User: The target is a peptidase C39-like domain-containing protein from Bacillota.

Target sequence: MRNVIDVPYLDQSVRYPTGCESVSAVMLLRYLGYEMSVDEFIEQYLDRQEFELREGELYGPDPTKYFCGSPYDEESFGCYAPVITQALKKAIGEMYEVLDLTGTEIKTLQTEYIDKGMPVILWACINMREPITGPQWKLKNSGEVFTWISNEHCMLLIGYDEEGYYFNDPYENNGVIRYPKEIVEDRYKAQHMQAVAVKKK

Starting nanobody: EVQLVESGGGVVQPGGSLRLSCAASGFSHGSYWMSWVRQAPGKGPEWVSSIRWKDDPTLYADSVKGRFTISRDNSKNTLYLQMNSLRPEDTALYYCAKEYGGPIGIDYSSQGTLVTVSS

Computed backbone of the complex, before any changes:
């Protein structure tokens, strides 16, 4: 096993059925030396909004601005990199810079972050299942249609070898797990190439 | 343990109708999304429709809106998809899925039910 960062593991299954982004962010914070619970991160720093029925139609939040629902609820969806970026900015001190790396190729994440001992929060799919376009809902503020990509998942990228990428995967006690490189790249692309890192200034 | 069995597929002419059923067993009374997903030959999976089990809000893909209706019957633990005005592009293997735990995940362990729309 080569180039694997030692990051304390947290599982989401007992309390955070839709909280993969928050649990992954807290694993990164603990690696940086912050003593923070997942509850504390969610309650103090995570911006979130609920869905709303309007005349039989479902209206919901923009996942670039809010966690869509609650990480404590099975009915909820999730959030995107900008939401986690803002939550981390609120949570950490001035010695660190939070970087929204959305659109960055995974090989660049490997060389510019992992090789330098910096874990990366990364969006892909639950157990690398195929992404599915949908469901859709109308945004609460504009009425425009937003399309979700099902099987969305968020993990902490902690390493790689010749054949795969290593993650702390908070889903169902997966622990430290390796997924094949081509599959990870495909799922990462399908979930909009979203990544977040924290760097010492 | 939830088990899902789809039925009601078949061969139908364009403009026809079919009603798909998804029998659930081991289903616990909870607040879950249930979905229909379809896969045409040689294509990836396509989300069709979802219903929230508790209070029945429904969602539809644009390609089926106005033609398909998702519904459920709690007394039979059964999910339905009423498909009207069927088109050749609706030809696919149809699966039902329970959304469970974490971000929404769909598991294709069932066999699905085949719908063929041809003249």
């Amino acid at each position: 096993m080569r180039n694997v960062i030692d990051v304390p593991y947290l599982d989401q299954s007992v309390r955070y059925p839709t909280g993969c982004e928050s649990v992954s962010a807290v694993m990164l914070l603990r690696y940086l030396g912050y003593e923070m619970s997942v509850d504390e991160f969610i309650e103090q720093y995570l911006d979130r909004q609920e869905f709303e029925l309007r005349e039989g139609e479902l209206y919901g939040p923009d996942p670039t601005k809010y966690f869509c629902g609650s990480p404590y609820d099975e009915e909820s969806f999730g959030c995107y990199a900008p939401v986690i970026t803002q939550a981390l900015k609120k949570a950490i001190g001035e010695m660190y810079e939070v970087l929204d790396l959305t659109g960055t190729e995974i090989k660049t994440l490997q060389t510019e972050y992992i090789d330098k001992g910096m874990p990366v929060i990364l969006w892909a799919c639950i157990n690398m299942r195929e992404p599915i376009t949908g469901p859709q809902w109308k945004l609460k503020n504009s009425g425009e249609v937003f399309t979700w990509i099902s099987n969305e998942h968020c993990m902490l990228l902690i390493g790689y070898d010749e054949e795969g990428y290593y993650f702390n995967d908070p889903y169902e006690n997966n622990g430290v797990i390796r997924y094949p490189k081509e599959i990870v790249e495909d799922r990462y692309k399908a979930q909009h190439m979203q990544a977040v890192a924290v760097k010492k200034k | 343990e939830v088990q899902l069995v789809e039925s009601g597929g078949g061969v139908v002419q364009p403009g026809g109708s079919l009603r798909l059923s998804c029998a659930a067993s081991g289903f616990s009374h909870g607040s879950y999304w249930m979905s229909w997903v379809r896969q045409a030959p040689g294509k990836g999976p396509e989300w069709v429709s979802s219903i929230r089990w508790k209070d029945d809000p429904t969602l539809y893909a644009d390609s089926v809106k106005g033609r398909f209706t998702i519904s459920r019957d709690n007394s039979k633990n059964t999910l339905y998809l009423q498909m009207n005005s069927l088109r050749p592009e609706d030809t696919a293997l149809y699966y039902c899925a329970k959304e469970y735990g974490g971000p929404i995940g769909i598991d294709y362990s069932s066999q699905g039910t085949l719908v063929t729309v041809s003249s």

Advisor: All structures and binding outcomes here are computed predictions, and none comes from an assay.

User: The first step changes the binder with S31R, W33Y and G102H. S31 and W33 both touch and hydrogen-bond to target E75, W33 also meets target L58, and G102 has no steady partner. Would these changes make the binder better?

Advisor: Probably not; it looks worse. The variant has no reliable pose. Disturbing the bonds to target E75 may matter, but no single change can be blamed.

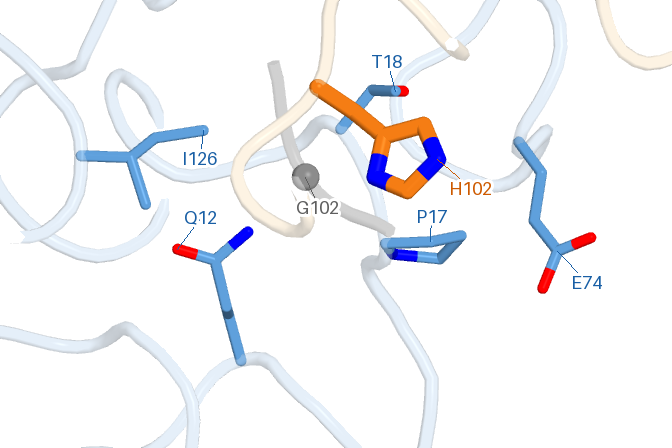
G102H on the earlier pose near target P17, T18 and E74, with the old residue gray, the new orange and the target blue. Dashes in these pictures mark polar contacts in a single prediction; the text follows the consensus of the predictions, so the two can differ.

User: Binder R52 forms a salt bridge with target E75. True or false: relative to the parent sequence, W33Y, R52L and G102R together would favor binding.

Advisor: False; they are predicted to disfavor it greatly. No clear pose emerges. Leucine cannot keep the salt bridge, though the other changes may also contribute.

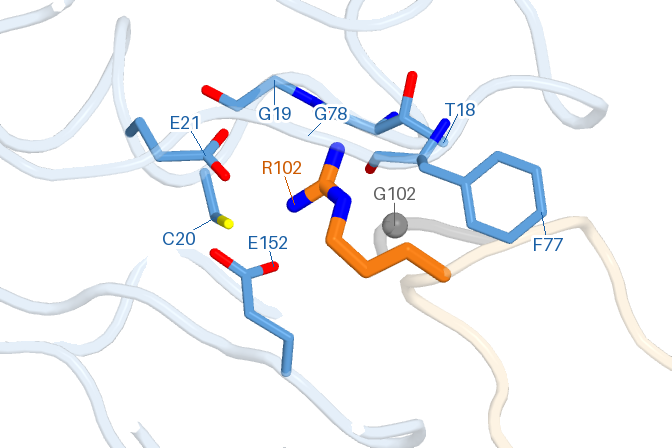
G102R on the earlier pose, near target T18, C20, F77 and E152.

User: Binder G101 grazes target P17, I126 and Y171, while G102 and Y108 lack steady contacts. Classify the G101D, G102A, Y108A variant as affinity-enhancing, affinity-reducing or neutral.

Advisor: Sharply affinity-reducing, by prediction. Its placement is uncertain, and the sparse original contacts do not explain the drop.

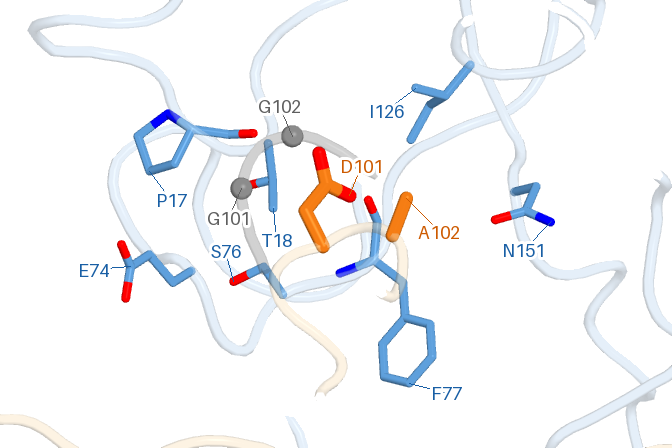
G101D and G102A on the earlier pose, near target P17, E74, F77 and I126.

User: G102Y alone replaces that unengaged glycine. Is this variant a stronger binder?

Advisor: No, it is predicted to be weaker, with no settled pose. Tyrosine's ring may be too large here, or the loop may miss glycine's flexibility.

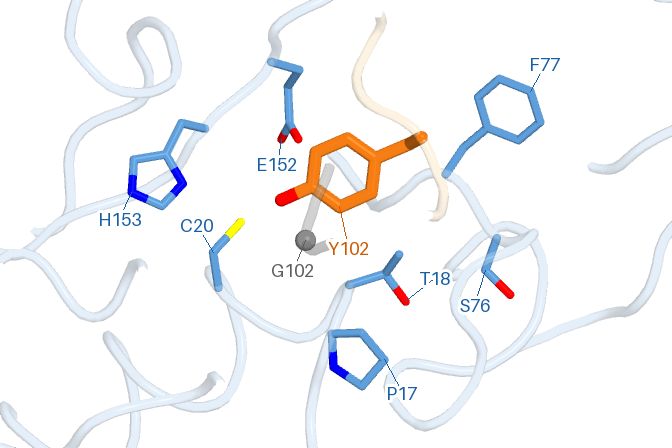
G102Y on the earlier pose, near target T18, F77 and E152.

User: R52G removes the side chain that lies against target E75 and pairs with its charge. Does it make the binder less effective?

Advisor: Yes, less effective in the predictions. No dependable pose remains, which suggests that the salt bridge helps anchor the binder.

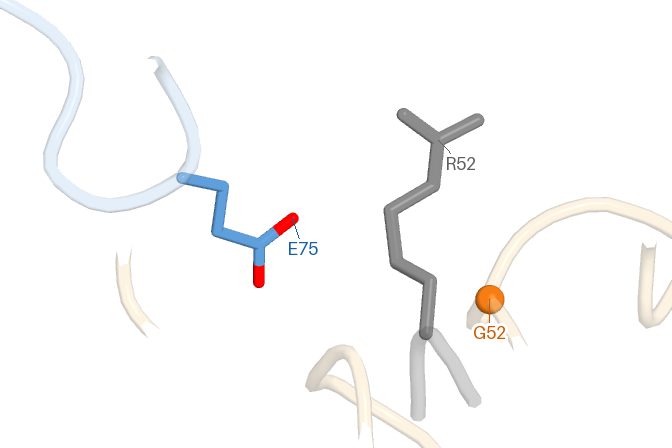
R52G beside target E75.

User: Binder S50 only brushes target P135. Does S50N undermine what the parent sequence does well?

Advisor: Yes, it is expected to. The variant cannot be placed reliably; perhaps the larger asparagine lacks room.

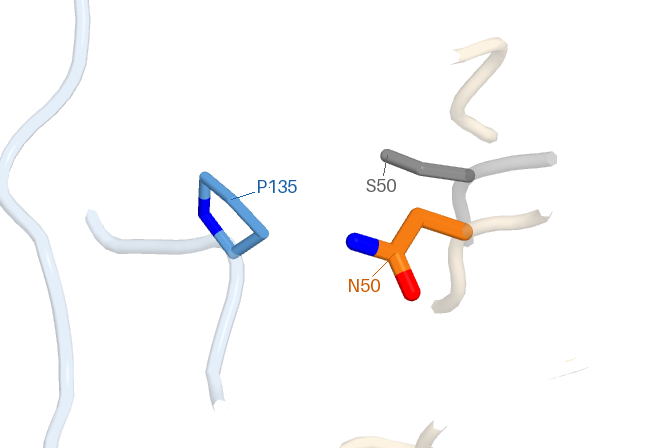
S50N beside target P135.

User: Would R52H, replacing the arginine paired with target E75, make the binder better?

Advisor: Probably not; it looks worse, and its pose is unresolved. Histidine is shorter and mostly uncharged, so like glycine it probably cannot sustain the salt bridge.

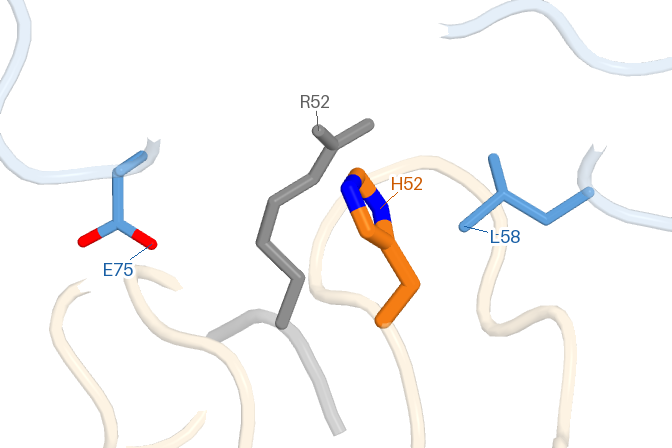
R52H near target L58 and E75.

User: Binder G105 lightly touches target R129 and N151. True or false: G105V would favor binding.

Advisor: False; predicted binding is about the same. Valine just reaches target R129, and binder S31 loses its hydrogen bond to target E75. The added bulk seems to find little to grip.

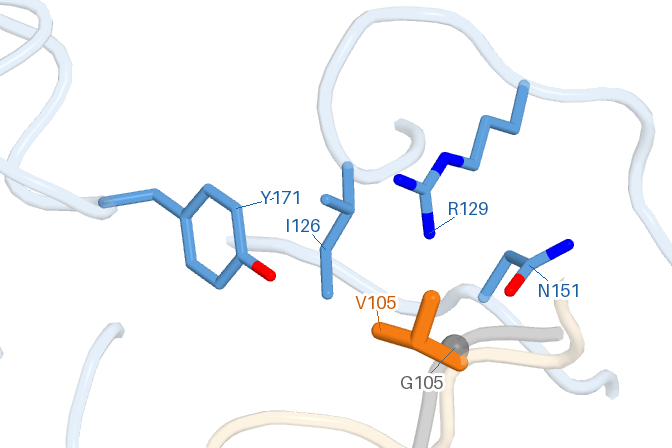
G105V near target I126, R129 and N151.

User: Binder I104 skims target S150 and N151. How would you classify I104T?

Advisor: Neutral, as modelled. Threonine grazes target I126 and N151, and binder I106 gains contact with target S150. That may offset losses elsewhere: S31's hydrogen bond and R52's packing with target E75, and P103's packing with target I126.

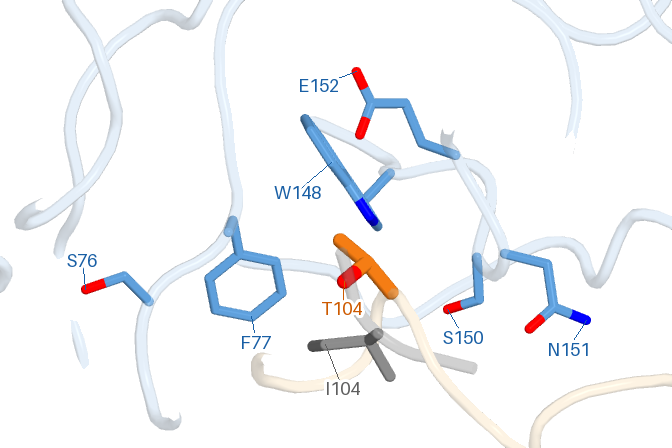
I104T near target W148, S150 and N151.

User: The next step combines R52Y, G102E and G105Y, replacing the partner of target E75 and two glycines with little or no contact. Is this a stronger binder?

Advisor: No, it is computed to be weaker and lacks a convincing pose. That fits the other R52 replacements, although the three effects cannot be separated. The starting design remains the parent sequence.

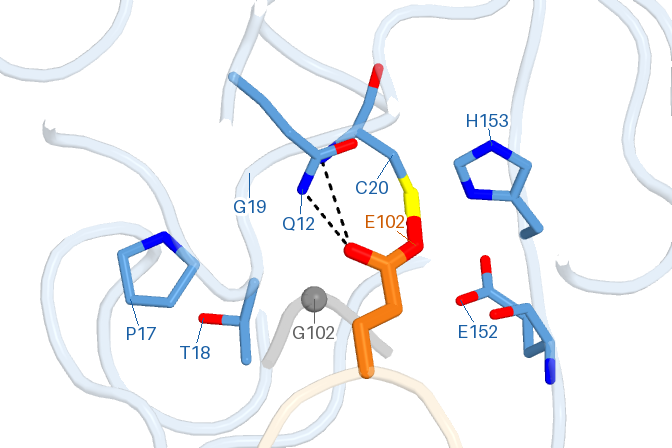
G102E near target T18, C20 and E152.

User: Binder P103 rests against target I126. Does P103K render the binder less effective?

Advisor: No, it is predicted to be more effective, and it becomes the parent sequence. Lysine keeps the contact with target I126, and binder G102 gains a hydrogen bond to target N151, backbone to backbone. Binder W33 loses its contact with target L58 and its bond to the backbone of target E75. Removing proline's constraint plausibly lets the loop settle into a better position.

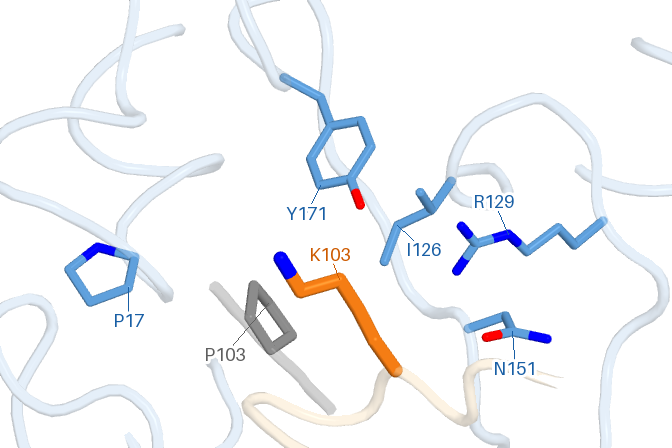
P103K near target I126, N151 and Y171, with the old binder laid onto the new pose.

User: Binder I104 now lies against target I132 and S150 and has a backbone hydrogen bond with target N151. Does I104P undermine that fit?

Advisor: Yes, the predictions say it does. Only the contact with target S150 survives. Proline has no backbone NH and less reach than isoleucine, which may account for the losses.

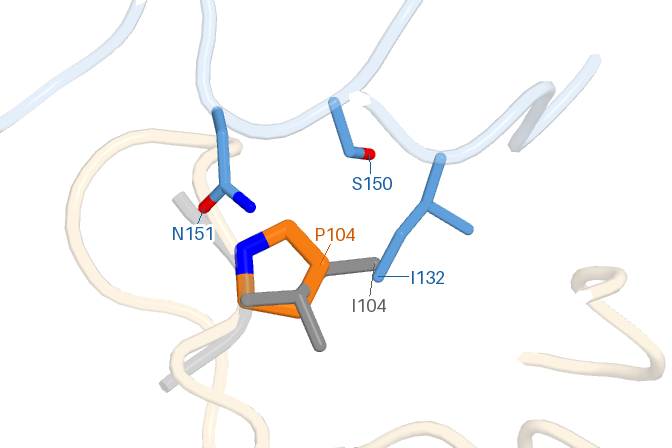
I104P near target I132, S150 and N151.

User: Binder W53 has no consistent contact with the target. Would W53K make the binder better?

Advisor: Probably, yes, and by a large predicted margin, so it joins P103K in the parent sequence. Lysine forms a salt bridge with target E75. A flexible, positive side chain likely suits the target's acidic D73, E74 and E75 loop much better than an unengaged aromatic ring.

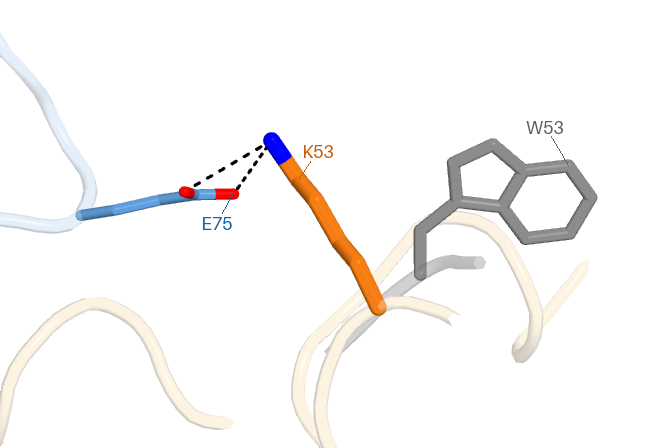
W53K beside target E75.

User: Binder G101 now brushes target E74, E75, S76, F77 and W148. True or false: G101M would favor binding.

Advisor: False; it is expected to disfavor binding. Methionine presses against target E75, S76 and F77, so the contacts alone do not explain the decline. The loop may need glycine's small size or flexibility here, which would also fit the variant containing G101D.

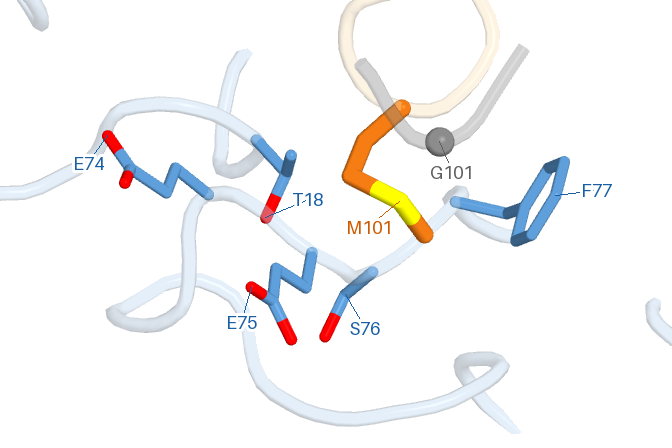
G101M near target E75, S76 and F77.

User: Binder P57 sits against target L53. Is P57L affinity-enhancing, affinity-reducing or neutral?

Advisor: Neutral by prediction, so the parent sequence stays as it is. Leucine keeps that contact, apparently one nonpolar surface standing in for another. Binder K65 gains a salt bridge with target E57, without evident benefit.

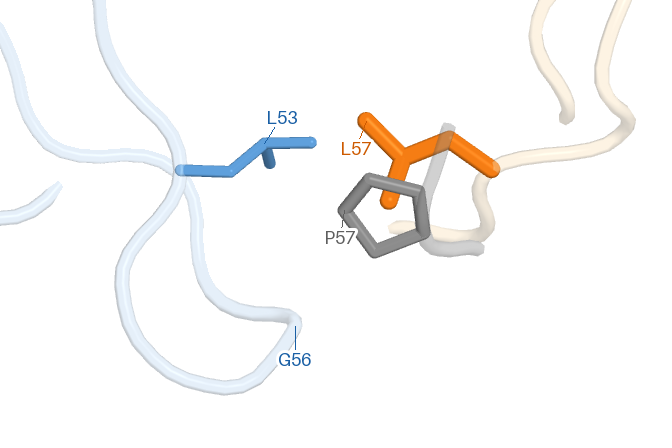
P57L near target L53 and G56.

User: Now take W33A, P57L and G102I together. W33 leans on target E75 and F77, P57 touches target L53, and G102 has backbone hydrogen bonds with target S150 and N151. Is this variant a stronger binder?

Advisor: Yes, it is predicted to be stronger, and all three changes are kept. A33 scarcely reaches target E75, and L57 still meets target L53. I102 nestles against target T18, F77 and E152, and its backbone bonds to those of target S76, N151 and E152. Binder K53 moves its salt bridge from target E75 to E74 and gains a backbone hydrogen bond with E75, while binder K54 pairs with target D73.

Since P57L alone looks neutral, the gain probably involves W33A, G102I or both. Isoleucine may fit a space that suits the other G102 replacements poorly, or trimming W33 may let the loop enter it. No variant separates these possibilities.

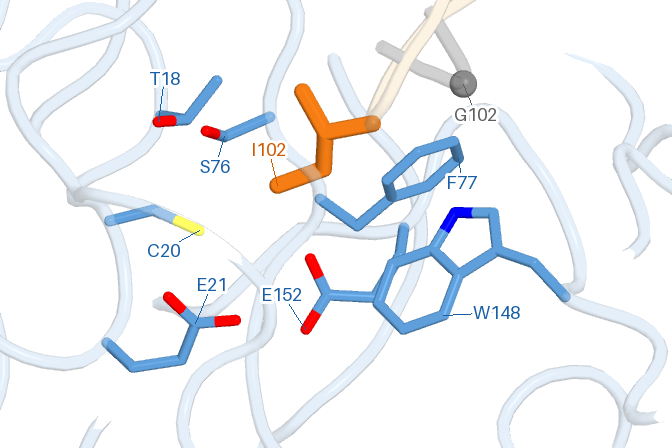
G102I among target T18, S76, F77 and E152.

User: Which design ranks best overall?

Advisor: The one carrying W33A, W53K, P57L, G102I and P103K. It is predicted to bind far better than the start, with a confidently modelled interface.

Final sequence: EVQLVESGGGVVQPGGSLRLSCAASGFSHGSYAMSWVRQAPGKGPEWVSSIRKKDDLTLYADSVKGRFTISRDNSKNTLYLQMNSLRPEDTALYYCAKEYGIKIGIDYSSQGTLVTVSS

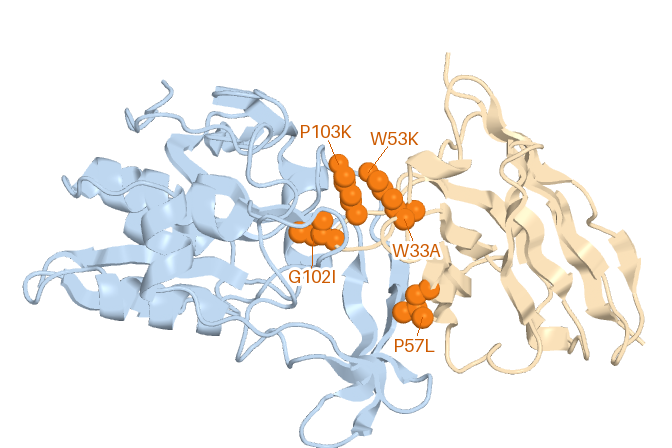
The final complex, with the target pale blue, the binder pale orange and side chains that differ from the start as orange spheres.

User: What does this target want from a binder?

Advisor: The predictions favor positive side chains facing the target's D73 to E75 loop, supplied by binder R52, K53 and K54. Single changes support the first two.

They also favor a binder loop that combines backbone hydrogen bonds around target S150 to E152 with close packing. That means glycine at 101, lysine at 103 against target I126, and isoleucine at 104 against target I132 and P135. Isoleucine at 102 fits against target T18 and F77, at least alongside A33 and L57.

Around these, binder P45 and W47 lie along target I132 to Q136, nonpolar L57 and L59 meet target L53 and L58, Y100 covers target F77 and P135, and E99 pairs with target R129. Most of these roles rest on modelled contacts alone.

The predictions argue against replacing binder R52, enlarging G101, or placing asparagine at 50, tyrosine at 102 or proline at 104.